# Nanobody variants against a SocA-like Panacea domain protein

The target is an antitoxin SocA-like Panacea domain-containing protein from Lactobacillales.

Target sequence: MLFGSTTGWAVFLVKEIPGIVTLSAGKHKSYTVNKRRLCTMATKVYAAMTIANWFLVRHAAEMRADDGIDPMTQMKLHKLLYYAQGVHLAVTDAPLFSDDLLAWQHGPVVRSLYDRYKGQRTLDTPITAQEAADYDQVESDQNAAEILEAVYDRYGEYSAAQLREMTHAEAPWAETPHNEVISQDLIERFFKQNIVIQ

Starting nanobody, numbered sequentially along the chain: QVQLQESGGGLVQPGGSLRLSCAASGFTSNLGALSWVRQAPGEGREWVSAIVVNVTIIYYADSVKGRFTIARDNVKNTLYLLMDSLKSDDTAVYYCARAEDNDDDEEKYRIWGQGTQVTVSS

Here is the predicted structure of the unmutated complex.
Amino acid sequence: MLFGSTTGWAVFLVKEIPGIVTLSAGKHKSYTVNKRRLCTMATKVYAAMTIANWFLVRHAAEMRADDGIDPMTQMKLHKLLYYAQGVHLAVTDAPLFSDDLLAWQHGPVVRSLYDRYKGQRTLDTPITAQEAADYDQVESDQNAAEILEAVYDRYGEYSAAQLREMTHAEAPWAETPHNEVISQDLIERFFKQNIVIQ
Amino acid sequence: QVQLQESGGGLVQPGGSLRLSCAASGFTSNLGALSWVRQAPGEGREWVSAIVVNVTIIYYADSVKGRFTIARDNVKNTLYLLMDSLKSDDTAVYYCARAEDNDDDEEKYRIWGQGTQVTVSS
């Protein structure tokens, strides 16, 4: 039977970053989605590309407002989709998009997005009419739009590498064998327990 | 190349406490995320807890919240899992793990230790 000293343990938590939800040690800002404000109408299920286009348009607006904002990368877009799906599952018990998230070496990935943007690291082309139309479609869905804005606000400031490391620490990726589908039940459970505070 | 070595396991009674250690060596840059994963006999791997290296994000499985505490000593490059109020269901081999950044890999947990046995038995 081994008893540890409490003196050495208390010293080890040296930094907090605002805007990350944690459920231990109290070093966090809660990520909160107000369930009481969500519409009671049935939720829409999108193609992941439609939601990706929401993020591209939303990020382009940020870049217009601040020359210091880097272009979106494909890796970061995949991670934002993962967080969007997870928050939506946790809040509504329904997926935001129908596409599977796969557990790849560098975190969750959507196959159709990877295929669309293969060979492109940075996604900095001008916004197309279709991308703008997809943004408008999603904005007309108040529940989806509120969730996506909260996800962008919380996670949009991290680099692609930081988001990769965060997903590597999370049960959905960590418990899913390489190149297999990350189950929606696992994503929903983790997000309810660790990301969405009610 | 990062190497991980677990220690601190053992036999304890229900309600007891243990402190597991994971020593990391071979560090050349940011270690990324470090996690605790356990495997009970005949079961799959179960993610337990994790910390992003800069001590900015800490996660726990619901089954251990309020009983387990993850901590890190940056000077020693050591990750700890402080386990209190242990139950028989916590009996498992406990591993620390880090995802490999190499693009050629077959497993997402390419770097893990050999494990340390925790047995909670009356």

All structures and effects on binding are computed rather than measured.

## Step 1: E106Q

The mutation E106Q neutralizes a binder CDR3 glutamate that has no stable contact with the target. Edited this way, the binder is predicted to bind about as strongly as before. The pose shifts, Q106 grazes target W104 and H178, and the binder's E100 backbone gains a hydrogen bond to target Q105. The charge appears unimportant here, and the starting sequence remains the working design.

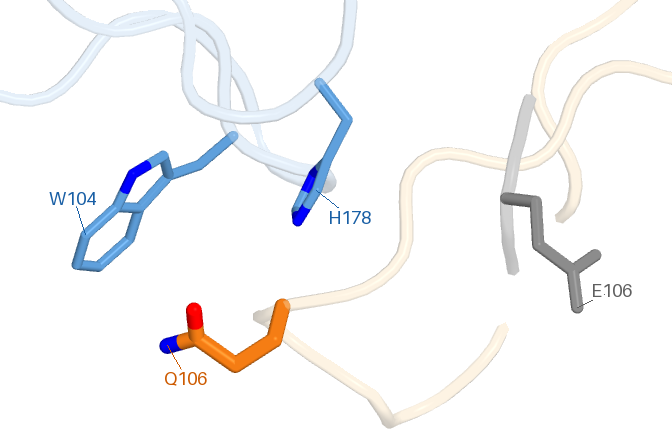
E106Q near target W104 and H178, with the old binder overlaid on the new pose (old side chain gray, new orange, target residues blue). Here and below, any dashes link polar atoms that lie close in one sampled model; the text counts only contacts that most of the models share.

## Step 2: D105E and Y109S

In the binder's CDR3, D105 only brushes target Q105, and Y109 makes no lasting contact. Variant D105E/Y109S is predicted to be strongly affinity-enhancing and becomes the working design.

In a shifted pose, E105 lies against target W104 and H106, hydrogen-bonding to the latter's side chain and backbone. The binder's backbone also gains hydrogen bonds: S109 and E100 to target Q105, N102 to target H106, and A33 to target E165. Glutamate's longer reach and serine's smaller size may both help seat the loop, but their effects cannot be separated.

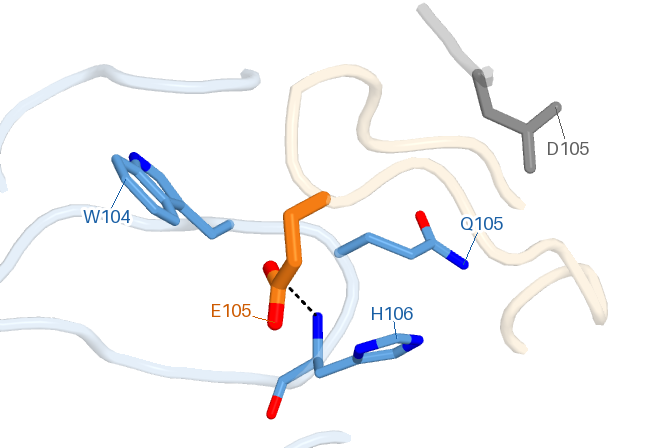
D105E with target W104, Q105 and H106, the old binder overlaid on the new pose.

## Step 3: A33R

Binder A33, in CDR1, rests against target H168 and A169, and its backbone hydrogen-bonds to target E165. After A33R, the binder shows a large predicted loss in affinity relative to the working design. No reliable pose emerges, but arginine is probably too large for the space alanine occupies against this helix.

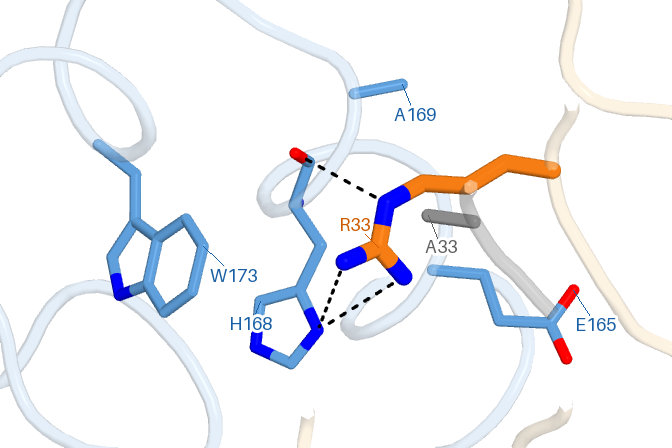
A33R with target E165, H168, A169 and W173.

## Step 4: Y59R

Binder Y59, in CDR2, contacts target A169, E170, F190, N194 and I195 and hydrogen-bonds to E170. Y59R greatly weakens modelled binding, and the variant cannot be placed with confidence. Although arginine could in principle pair with E170, it likely substitutes poorly for an aromatic ring on this partly hydrophobic patch.

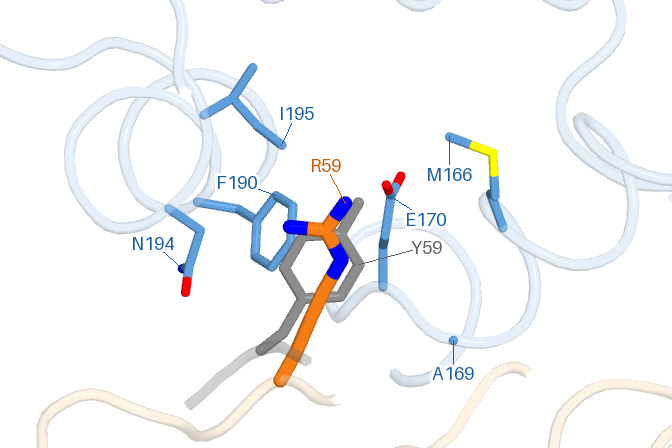
Y59R with target M166, A169, E170, F190, N194 and I195.

## Step 5: V52I

Binder V52, in CDR2, sits against target E165 and M166. With V52I, the predicted association seems to deteriorate sharply. I52 contacts target M166 and A169 in a shifted pose, while binder Y59 loses target A169 and binder N102 loses its backbone bond to target H106. The added methylene may push a closely fitted surface out of register.

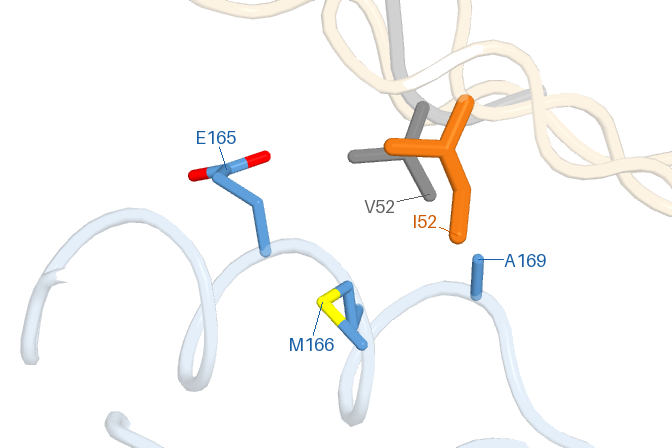
V52I beside target E165, M166 and A169.

## Step 6: K108Y

Binder K108, in CDR3, touches target A103, W173 and H178. It hydrogen-bonds to the target backbone at W173 and T176, and through its own backbone to H178. With K108Y present, the binder's hold is expected to loosen. Y108 retains only packing against H178, suggesting that a ring cannot replace the flexible lysine's amino group as a partner for backbone carbonyls.

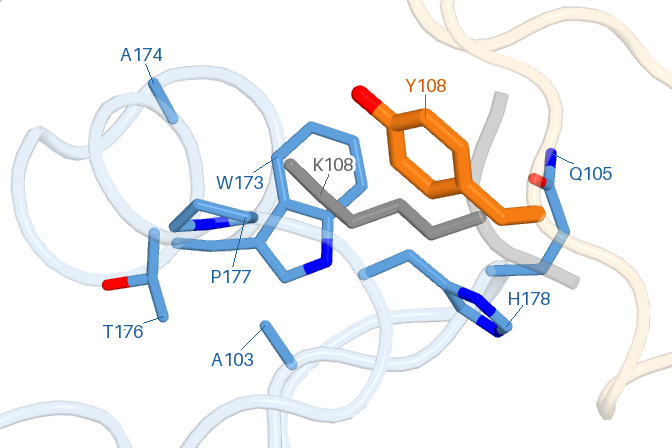
K108Y among target residues including A103, W173, T176 and H178.

## Step 7: S35Y

Binder S35, in CDR1, makes marginal contact with target H168 and A169. If edited by S35Y, the binder is predicted to bind about as strongly, and the working design is unchanged. Y35 meets target A174, but the pose shifts, separating binder R110 from A174 and binder Y59 from target A169. The gain and losses plausibly cancel.

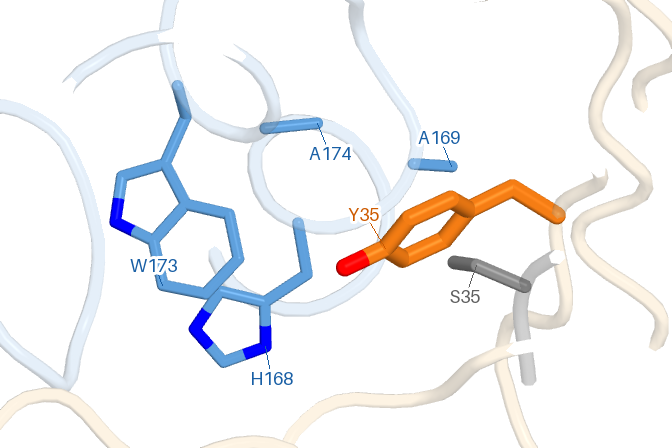
S35Y with target H168, A169, W173 and A174.

## Step 8: N54S

Binder N54, in CDR2, only grazes target Q162. Variant N54S is computed to be affinity-enhancing and is carried forward. S54 hydrogen-bonds to target E165, which gives up its bond to the binder's A33 backbone. The short hydroxyl side chain appears better placed than the amide to engage this glutamate.

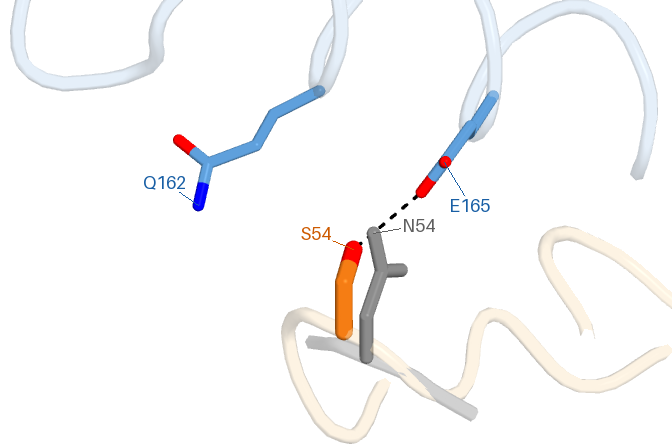
N54S beside target Q162 and E165.

## Step 9: T56D

Binder T56, also in CDR2, has no persistent partner on the target. After T56D, the binder shows a predicted gain in affinity, and the mutation joins the working design. D56 lies against target K27 and forms a salt bridge with it. The benefit probably comes from this added charge pair, which costs no existing contact.

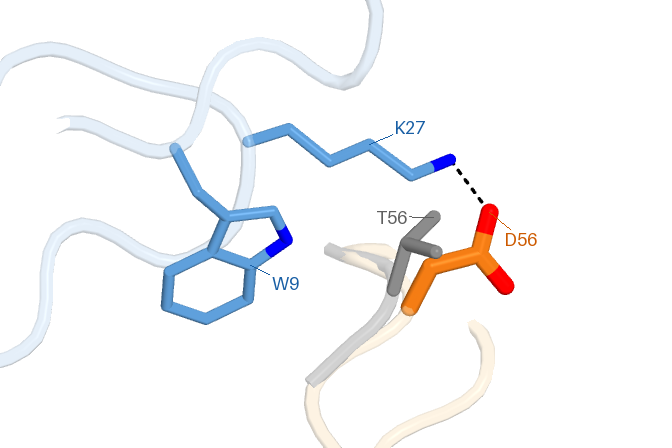
T56D with target W9 and K27.

## Step 10: Y59L

Binder Y59 still spans target A169, E170, F190, N194 and I195. Y59L substantially weakens predicted binding. L59 keeps only F190 and N194, and the pose moves. Binder V52 loses target M166, binder N102 loses target Q105, and the binder's Y60 backbone no longer bonds to N194. Hydrophobicity alone seems insufficient without tyrosine's reach and its hydrogen bond to E170.

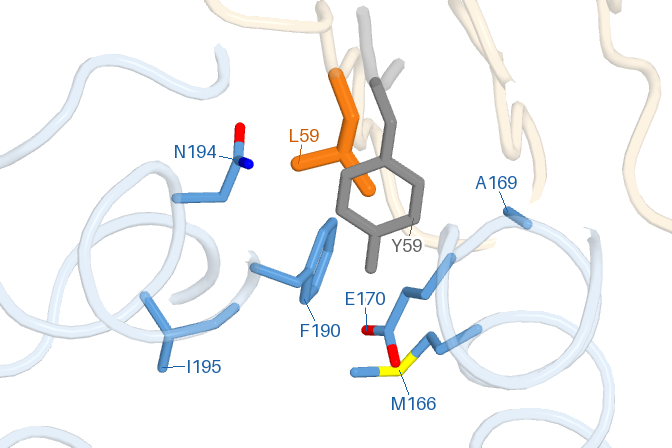
Y59L with target M166, A169, E170, F190, N194 and I195.

## Step 11: Y59D and A99H

This step replaces binder Y59, on the patch around target E170 and F190, and binder A99, a CDR3 residue resting on target H168. With Y59D and A99H, the modelled association seems to deteriorate severely, and no dependable pose results. Aspartate may be repelled by E170 and histidine may crowd H168, although neither effect is isolated.

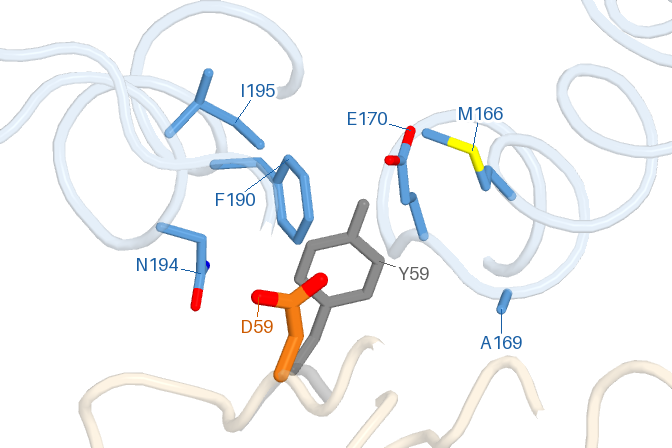
Y59D with target M166, A169, E170, F190, N194 and I195.

## Step 12: N102S

Binder N102, in CDR3, contacts target Q105 and hydrogen-bonds through its backbone to target H106. With N102S present, the binder's grip is expected to hold, and the working design keeps N102. Serine preserves both interactions, so the amide appears dispensable. Nearby, binder E105 trades its side-chain hydrogen bonds to target Q105 and H106 for a backbone-to-backbone bond with Q105.

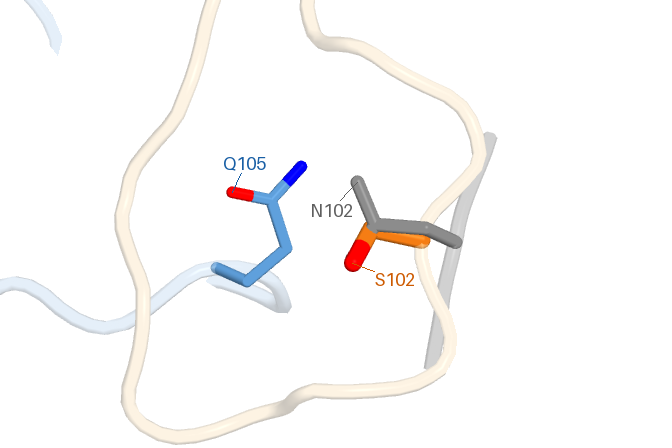
N102S beside target Q105.

## Step 13: A99P and E100P

In CDR3, binder A99 touches target H168, and the backbone of binder E100 hydrogen-bonds to target Q105. Together, A99P and E100P greatly weaken computed binding. P99 still meets H168, but P100 has no stable contact. Binder N102 disengages from target Q105 and H106, and binder D56 loses its salt bridge. Proline lacks a backbone NH and restricts conformation, so the pair probably distorts the loop.

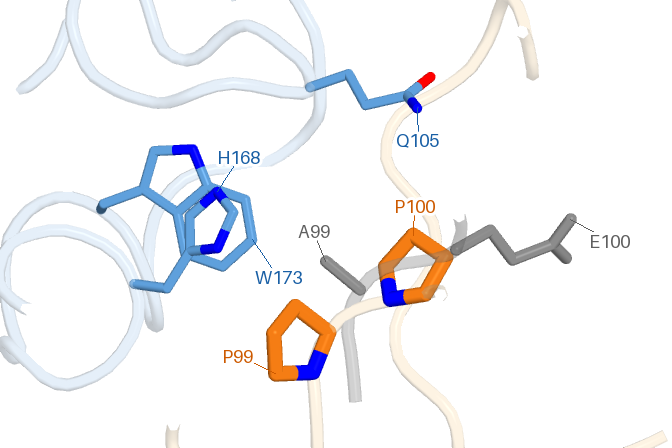
A99P and E100P with target Q105, H168 and W173.

## Step 14: S54G and R110Y

Binder S54 hydrogen-bonds to target E165, while binder R110, in CDR3, lies against target W173 and A174 and bonds to the A174 backbone. If edited by S54G and R110Y, the binder is predicted to bind less strongly.

G54 merely brushes target Q162, and Y110 keeps W173 and the backbone bond but not the packing against A174. Binder L31 gains contact with target A161, Q162 and E165, whereas binder E105 loses bonds to target Q105 and H178. A cost from removing the serine hydroxyl would agree with step 8, but either mutation could be responsible.

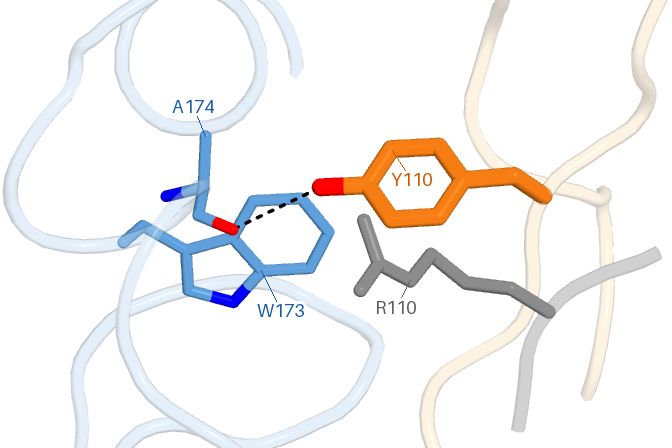
R110Y beside target W173 and A174.

## Step 15: S35H and E106S

Binder S35 lightly touches target H168 and A169, and binder E106 grazes target H178. Variant S35H/E106S is predicted to be strongly affinity-lowering. H35 hydrogen-bonds to the H168 backbone, and the S106 backbone bonds to H178. These contacts do not explain the loss, and other mutations at both positions are tolerated singly in steps 1 and 7.

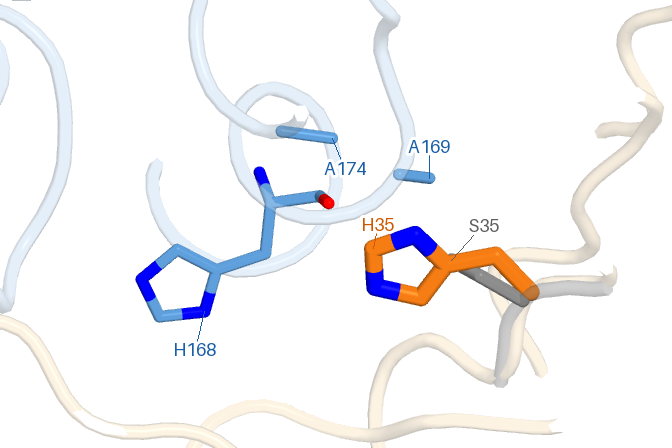
S35H with target H168, A169 and A174.

## Step 16: Y59V and D103N

Binder Y59 covers the patch around target E170 and F190, while binder D103, in CDR3, scarcely reaches target H106. After Y59V and D103N, the binder shows a large predicted loss in affinity. V59 retains only F190, and N103 skims target Q105 and H106. Binder D56 loses its salt bridge, and binder E105 its bonds to the target backbone. Given the other position 59 variants, losing tyrosine is the likelier cause, though D103N may contribute.

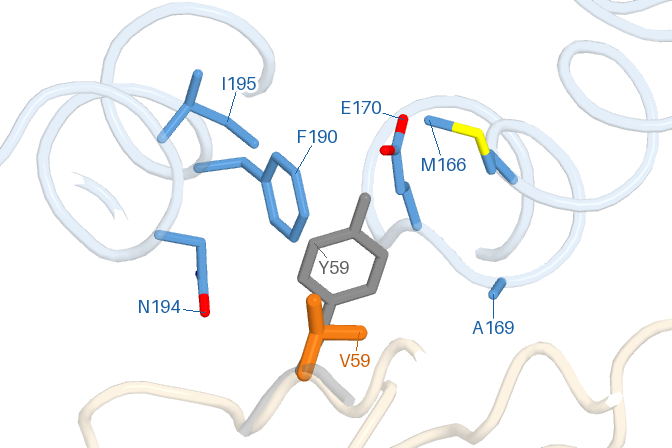
Y59V with target M166, A169, E170, F190, N194 and I195.

## Final design and target preferences

The best design is that of step 9, which carries N54S, T56D, D105E and Y109S and is predicted to bind far more strongly than the start.

Final sequence: QVQLQESGGGLVQPGGSLRLSCAASGFTSNLGALSWVRQAPGEGREWVSAIVVSVDIIYYADSVKGRFTIARDNVKNTLYLLMDSLKSDDTAVYYCARAEDNDDEEEKSRIWGQGTQVTVSS

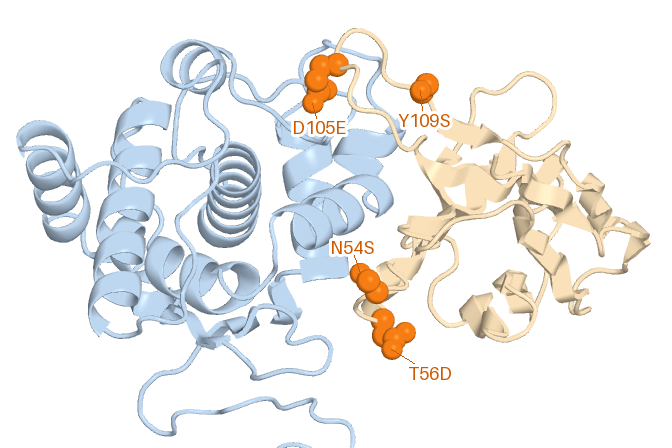
The final complex, with the target pale blue, the binder pale orange and side chains that differ from the start as orange spheres.

Against the target's helices, the predictions favor tyrosine at binder position 59, where it both packs against target F190 and hydrogen-bonds to target E170. They also favor compact binder residues A33 and V52, a small hydroxyl at 54 for target E165, and an acid at 56 for the target's loop residue K27. Binder framework residues W47, Y60, D62 and K65 also contact the target but are untested.

In CDR3, the predictions favor E105 together with S109 along target W104 to H106, and lysine at 108 for the target backbone at W173 and T176. Binder positions 35, 102 and 106 each tolerate a substitution without clear benefit. The predictions argue against replacing Y59, enlarging A33 or V52, or placing tyrosine at 108, and against the pairs A99P/E100P, S54G/R110Y and S35H/E106S.